# Designing a minibinder for ribosomal protein bS20

The target is small ribosomal subunit protein bS20 from Holospora.

Target sequence: MPYHISAKKRLRRDARVRQQNHSNLHRLRTFLKKTRQVLSASSDVVDLNEAQKEVRLTQSIIAKSAAKKIIHPRSAARRISRLMKKLNAIAS

Starting binder: MGDEEIARLAREAVEYARRYGFGDEEALISLFKRVLEYPTDNEVLDLFKEIVEMFLELIAESPDDPEFRREELADLIDESEFVLEKLQ

The predicted pose of the binder on its target:
């Protein structure tokens, strides 16, 4: 016997996904701001441990946003690559 | 203003960004800010607005970093097109 998701269950799921999408994008913005501040400050004072930590957290948020189809996977890959490039420049 | 017109303005802003980039930054920013002025209950348009707000905040905090600004504009274009494709 086939089982179908009711319209009411689908409406509740859709509302939950919409709220999650907005929350995820706000989190992405917050982490992007923080990581840029850390990487910019590191041009004057190098703290590789802090920079690596912030990049890993932001990379995770970017990857999750792409997995949830909030941002394009190609855009996520570019954002991660640029973060790693900047981190590597500080380390060298 | 209705959601269809807001969507048209959003797509116009993205097309402008693709065509001209930061050539006329004042015009570019004005086009995206114009879309932000109009309230909407449409979840896709709200998501687009969040992407625009993120872009505007990031470039406002980076006036002396042209490479970063260029990269953020390219991301804005791709992310906006991805979201706006969800409109019917």
């Amino acid at each position: 016997m086939p089982y179908h998701i009711s319209a009411k269950k689908r409406l509740r799921r859709d509302a939950r996904v919409r709220q999650q999408n907005h929350s995820n994008l706000h989190r992405l913005r917050t982490f992007l701001k923080k990581t840029r501040q850390v990487l910019s400050a590191s041009s004057d004072v190098v703290d590789l441990n802090e920079a690596q930590k912030e990049v890993r957290l932001t990379q995770s948020i970017i990857a999750k946003s792409a997995a949830k189809k909030i941002i394009h996977p190609r855009s996520a890959a570019r954002r991660i690559s640029r973060l790693m490039k900047k981190l590597n420049a500080i380390a060298s | 203003m209705g959601d269809e017109e807001i969507a048209r303005l959003a797509r116009e802003a993205v097309e402008y960004a693709r065509r001209y980039g930061f050539g006329d930054e004042e015009a570019l920013i004005s086009l995206f800010k114009r879309v932000l002025e109009y309230p909407t209950d449409n979840e896709v348009l709200d998501l687009f607005k969040e992407i625009v707000e993120m872009f505007l905040e990031l470039i406002a905090e980076s006036p002396d970093d042209p490479e970063f600004r260029r990269e953020e504009l390219a991301d804005l274009i791709d992310e906006s097109e991805f979201v706006l494709e969800k409109l019917q």

All structures and effects described here are predictions from computer models, with no experimental testing behind them.

## Helices 3 and 4 against the target's basic side chains

Q: The starting binder is the template, the best design so far, on which each variant is built. What does the binder swap F68Y do?

A: The modelled interaction is essentially unchanged, and the template stays. Both rings at this helix 4 position rest against target R36, so the added hydroxyl seems to contribute little.

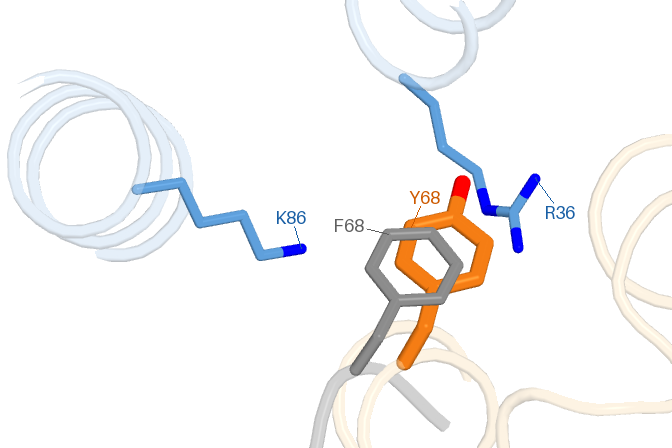
F68Y beside target R36 and K86, with the old side chain gray, the new one orange and target residues blue. These views use one predicted model apiece and draw its polar contacts as dashes; the description keeps to bonds found in a majority of the models.

Q: What happens with E71L, also in helix 4?

A: The predicted effect is negative. Binder E71 lies against target R82 and forms a salt bridge with it, whereas the variant cannot be placed reliably on the target. Leucine has no charge to offer the arginine, which probably explains the loss.

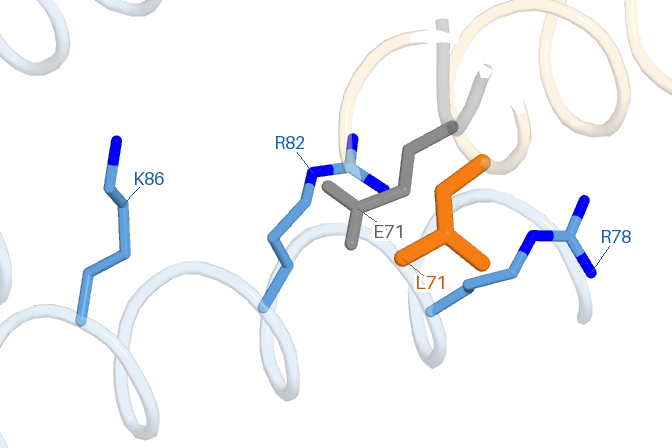
E71L with target R78, R82 and K86.

Q: How do M54D and D75E fare together?

A: The modelled interaction gets much weaker, and the binder's position becomes uncertain. In the template, M54 in helix 3 touches target L28 and R29, while D75 in helix 4 pairs with target R78, R79 and R82. A charge beside a leucine could be costly, as could a longer acid among the arginines, but the two effects cannot be separated.

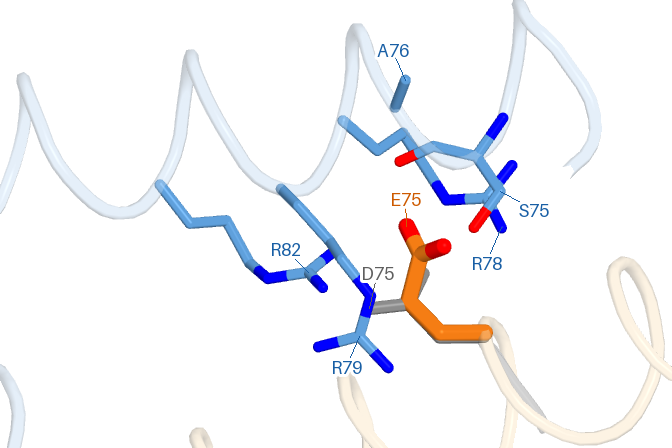
D75E with target S75, A76, R78, R79 and R82, the variant superimposed on the template's pose.

Q: What about M54N with F68Y?

A: This pair has a negative predicted effect. Binder Y68 still meets target R36, but N54 keeps target R29 while losing L28, and binder L58 loses target L32. Since F68Y alone was neutral, the likely cause is the short, polar asparagine giving up nonpolar contact.

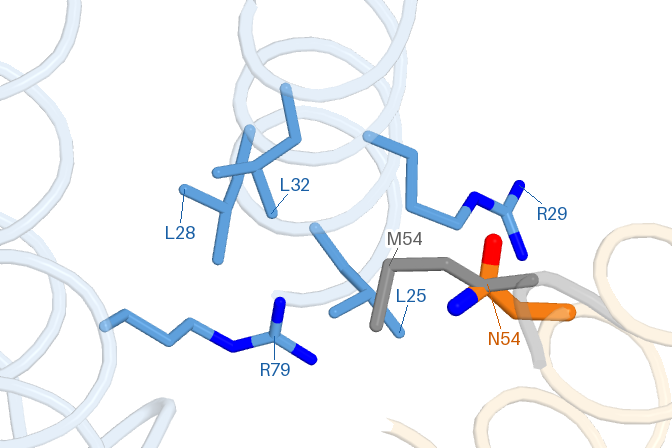
M54N with target L25, L28, R29, L32 and R79.

Q: What follows from E61D and E71R?

A: The modelled interaction weakens sharply, leaving no dependable placement. Binder E61 in helix 3 had a salt bridge to target K33, which a shorter acid may struggle to reach. E71R puts a positive charge where the binder paired with target R82. Repulsion would fit the E71L result, though either swap may contribute.

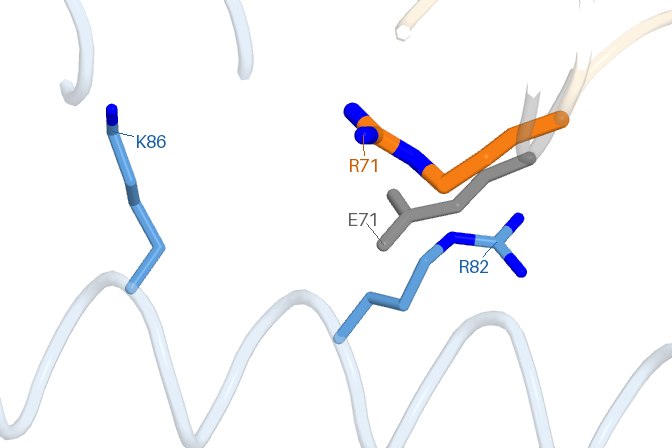
E71R with target R82 and K86.

Q: How does the binder respond to K86Y, near the end of helix 4?

A: The predicted effect is strongly negative. Binder K86 donates a hydrogen bond to the backbone of target K69, in a loop, and with tyrosine the model finds no convincing arrangement. A rigid ring may be unable to replace the flexible lysine's reach.

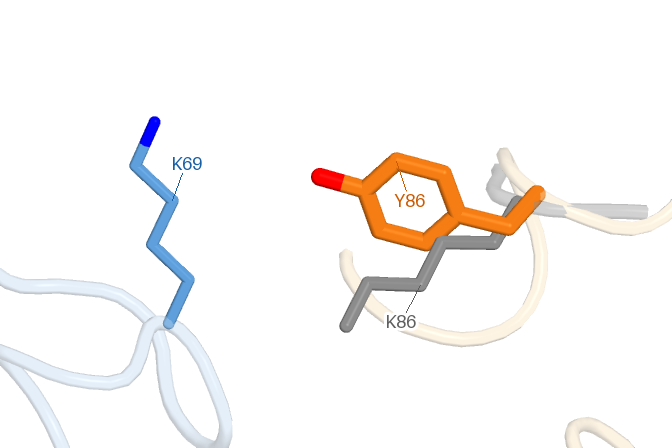
K86Y with target K69, the variant superimposed on the template's pose.

Q: What do D75K and F82T do?

A: Together they make the modelled interaction far weaker, with no trustworthy binding position. D75K reverses the charge facing target R78, R79 and R82. F82T removes a helix 4 ring that lay against target K69, I71 and H72. Both are plausible causes.

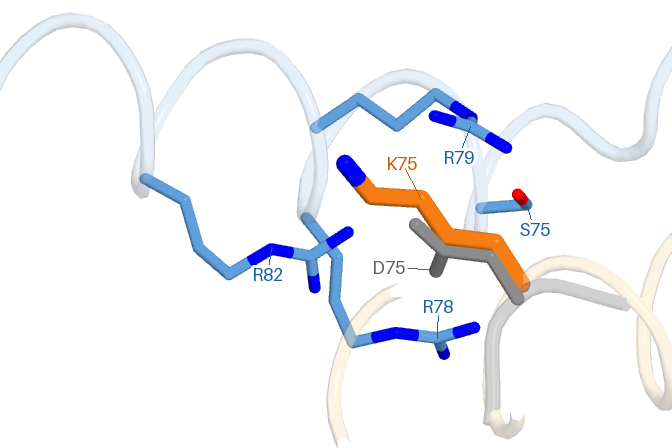
D75K with target S75, R78, R79 and R82, the variant superimposed on the template's pose.

Q: What is the result of E61A with E79R?

A: The predicted effect is large and negative, and the docking is unresolved. Alanine cannot keep binder E61's salt bridge to target K33. Binder E79, in helix 4, touched target I71, hydrogen-bonded to S75 and paired with R79, so an arginine here may be repelled. Neither swap can be singled out.

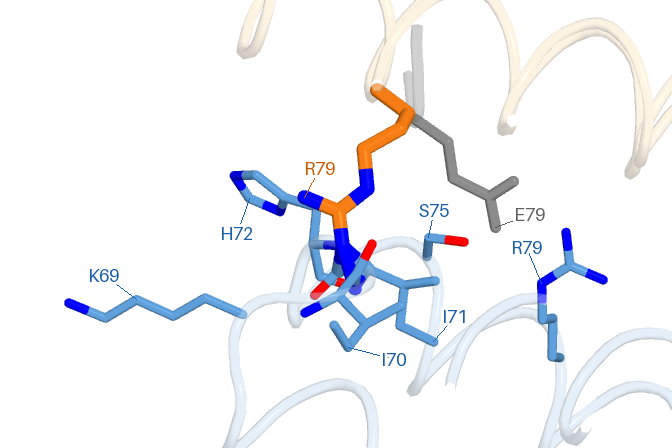
E79R with target K69, I70, I71, H72, S75 and R79.

Q: What does M54Y do by itself?

A: The modelled interaction gets weaker. Binder Y54 touches target R29 but not L28, and binder E53 and E57 lose their salt bridges to R29. New contacts from binder D46 to target R18 do not compensate. As with asparagine, the replacement seems to fit this partly nonpolar site less well than methionine.

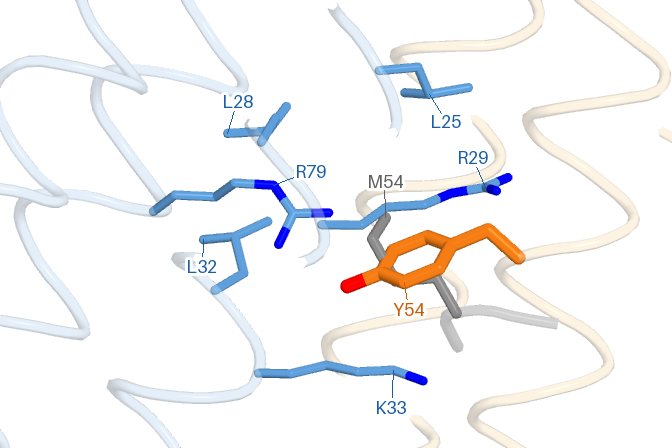
M54Y with target L25, L28, R29, L32, K33 and R79.

## The target's loop and the binder's loops

Q: How does E79D fare?

A: The predicted effect is strongly positive, and this variant becomes the template. Binder D79 gives up the salt bridge to target R79, keeps the contacts with I71 and S75, and adds a hydrogen bond to the backbone of target H72. Elsewhere, binder L47 reaches target I70, and binder D46 pairs with target R18. The shorter acid apparently fits the loop's edge better, outweighing the lost charge pair.

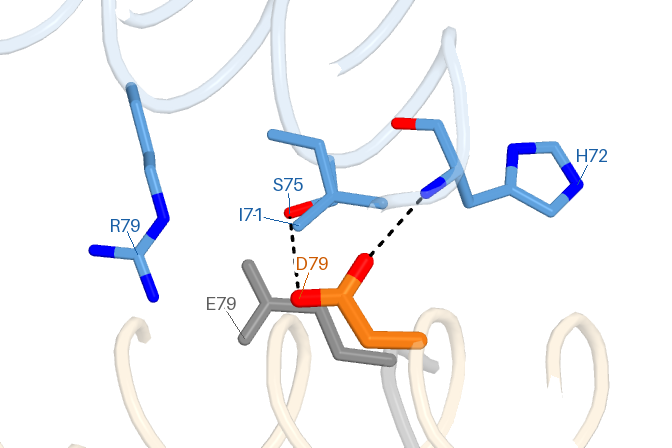
E79D with target I71, H72, S75 and R79.

Q: What happens with D41W and D65E, both in binder loops?

A: The modelled interaction weakens, so neither swap is kept. Binder D41 only grazed target R18, and W41 rests on target L11 instead. Binder E65 has no consistent partner, whereas D65 formed a salt bridge with target R36. That loss may matter, but the tryptophan could also be responsible.

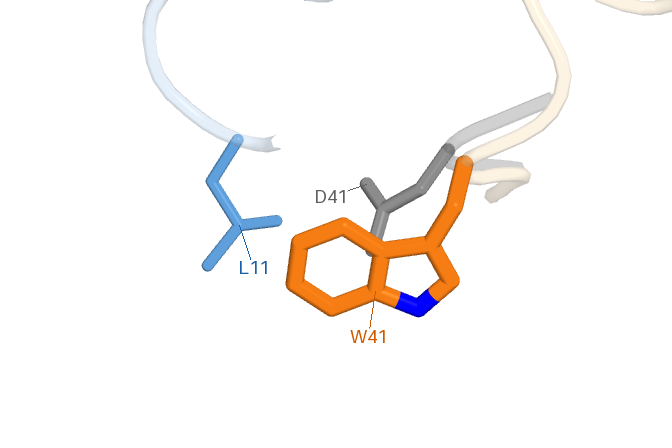
D41W with target L11, the old binder superimposed on the new pose.

Q: What does combining F55Y and F68Y do?

A: The predicted effect is positive, and both swaps enter the template. Binder F55, in helix 3, had no lasting target contact, while Y55 just brushes target R79. Binder Y68 stays against target R36, which gains a hydrogen bond from binder S62, although some salt bridges elsewhere are lost. F68Y was neutral on the earlier template, hinting at a role for F55Y, but these contacts do not clearly explain the gain.

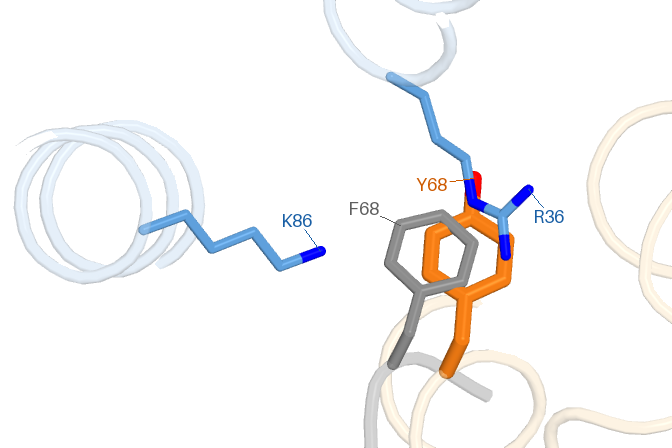
F68Y with target R36 and K86.

## Side-chain shape along helices 3 and 4

Q: What comes of L47F and M54L, both in helix 3?

A: The modelled interaction gets much weaker. Binder F47 adds target H22 and L25 to leucine's contacts with N21 and I70. However, binder L54 keeps only target R29, where methionine also reached L25, L28 and L32. Methionine's long, flexible chain may matter more than nonpolar character alone, though the bulkier F47 could share the blame.

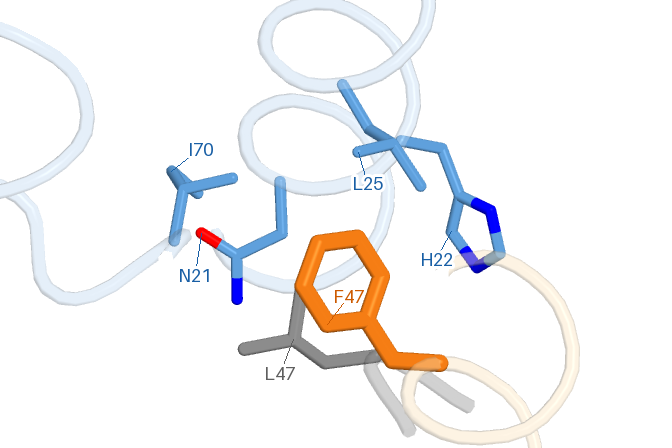
L47F with target N21, H22, L25 and I70.

Q: What is the effect of F82Y?

A: The predicted effect is about neutral, and the template keeps phenylalanine. Either ring lies against target K69, I71, H72 and P73, suggesting that the ring does the work and the hydroxyl is merely tolerated.

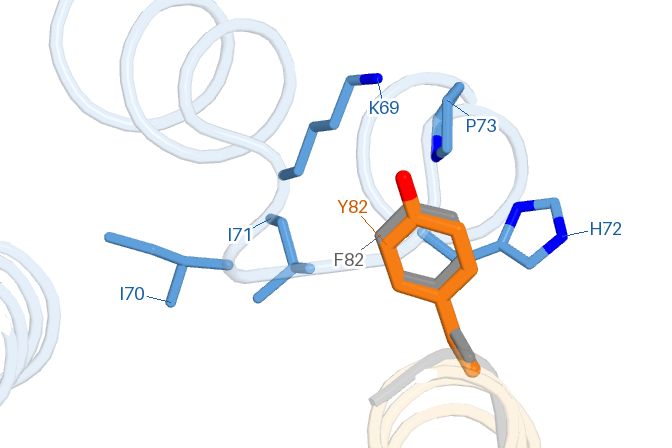
F82Y with target K69, I70, I71, H72 and P73.

Q: How do Y68E and D79E perform?

A: Their predicted effect is strongly negative. Binder E68 leaves target R36 for a salt bridge with target K86. Binder E79 regains its salt bridge to target R79 but loses the hydrogen bond to the H72 backbone. Undoing E79D probably accounts for some of the drop, and losing the ring may add to it.

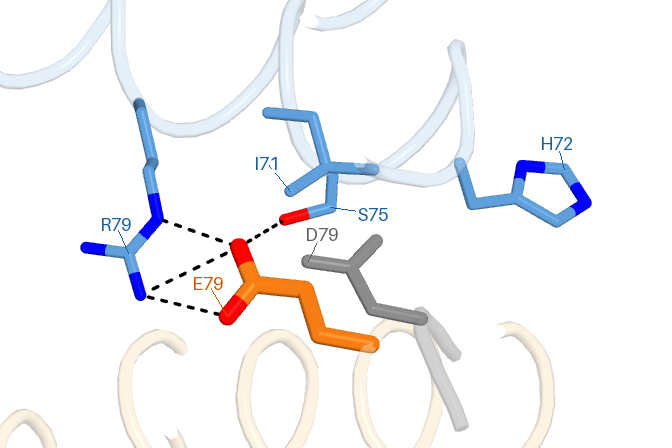
D79E with target I71, H72, S75 and R79.

Q: What about E43P and E50L in helix 3?

A: The modelled interaction gets stronger, making this variant the template. Binder E43 touched target V17 but sat near the like charge of target D14, whereas P43 lies against D14, V17 and R18. Binder L50 gives up a hydrogen bond to target H22 while touching N21, H22 and L25. Less repulsion and better nonpolar contact could both help, and their shares are unknown.

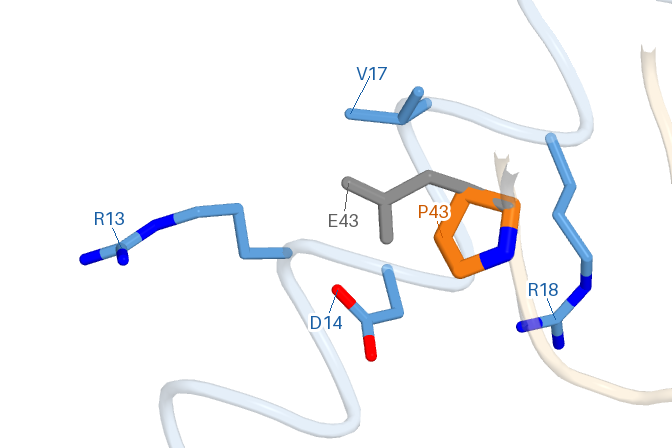
E43P with target R13, D14, V17 and R18.

Q: What does I51V do in helix 3?

A: The modelled interaction hardly changes, so isoleucine stays. Binder I51 rests on target L25, while the smaller valine only skims L25 and I70. This contact appears to tolerate some trimming.

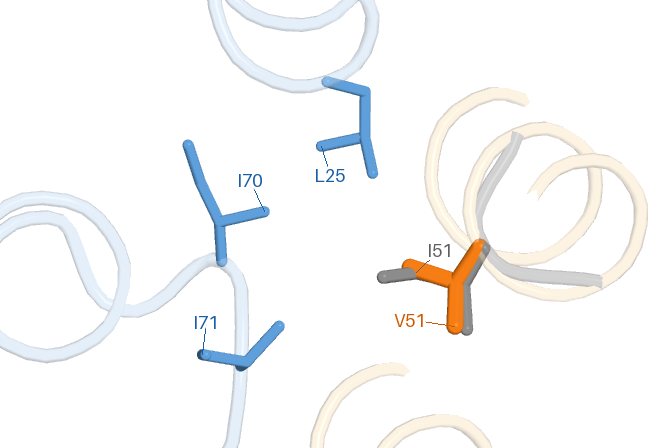
I51V with target L25, I70 and I71.

## What bS20 wants from a binder

The best design carries E43P, E50L, F55Y, F68Y and E79D. Its modelled interaction is far stronger than the starting binder's, and its interface is predicted with confidence.

Final binder: MGDEEIARLAREAVEYARRYGFGDEEALISLFKRVLEYPTDNPVLDLFKLIVEMYLELIAESPDDPEYRREELADLIDDSEFVLEKLQ

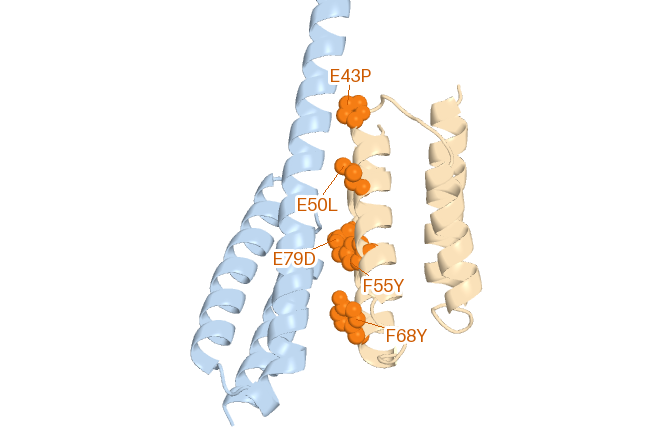
The final complex, with the target pale blue, the binder pale orange and side chains that differ from the start as orange spheres.

The predictions favor acids facing the target's basic side chains. Binder E57 and E61 meet target K33, binder D65 meets target R36, and binder E71, E72, D75 and D78 face target R78, R79 and R82. At binder position 79, they favor a short aspartate that hydrogen-bonds to target S75 and the H72 backbone.

Along helix 3, they favor nonpolar residues: P43 with L50, alongside L47, I51 and especially M54, which spans target L25, L28, R29 and L32. Either phenylalanine or tyrosine suits binder positions 68 and 82, with Y55 accompanying Y68 in the best design. Binder K86 is worth keeping for its bond to the target K69 backbone.

The predictions argue against replacing M54, removing the acid at 71 or putting tyrosine at 86. Positive charges at 71, 75 or 79 also look unfavorable, though each was tried only with another swap. Even a swap that preserves charge deserves care, because side-chain length can change which target atoms an acid reaches.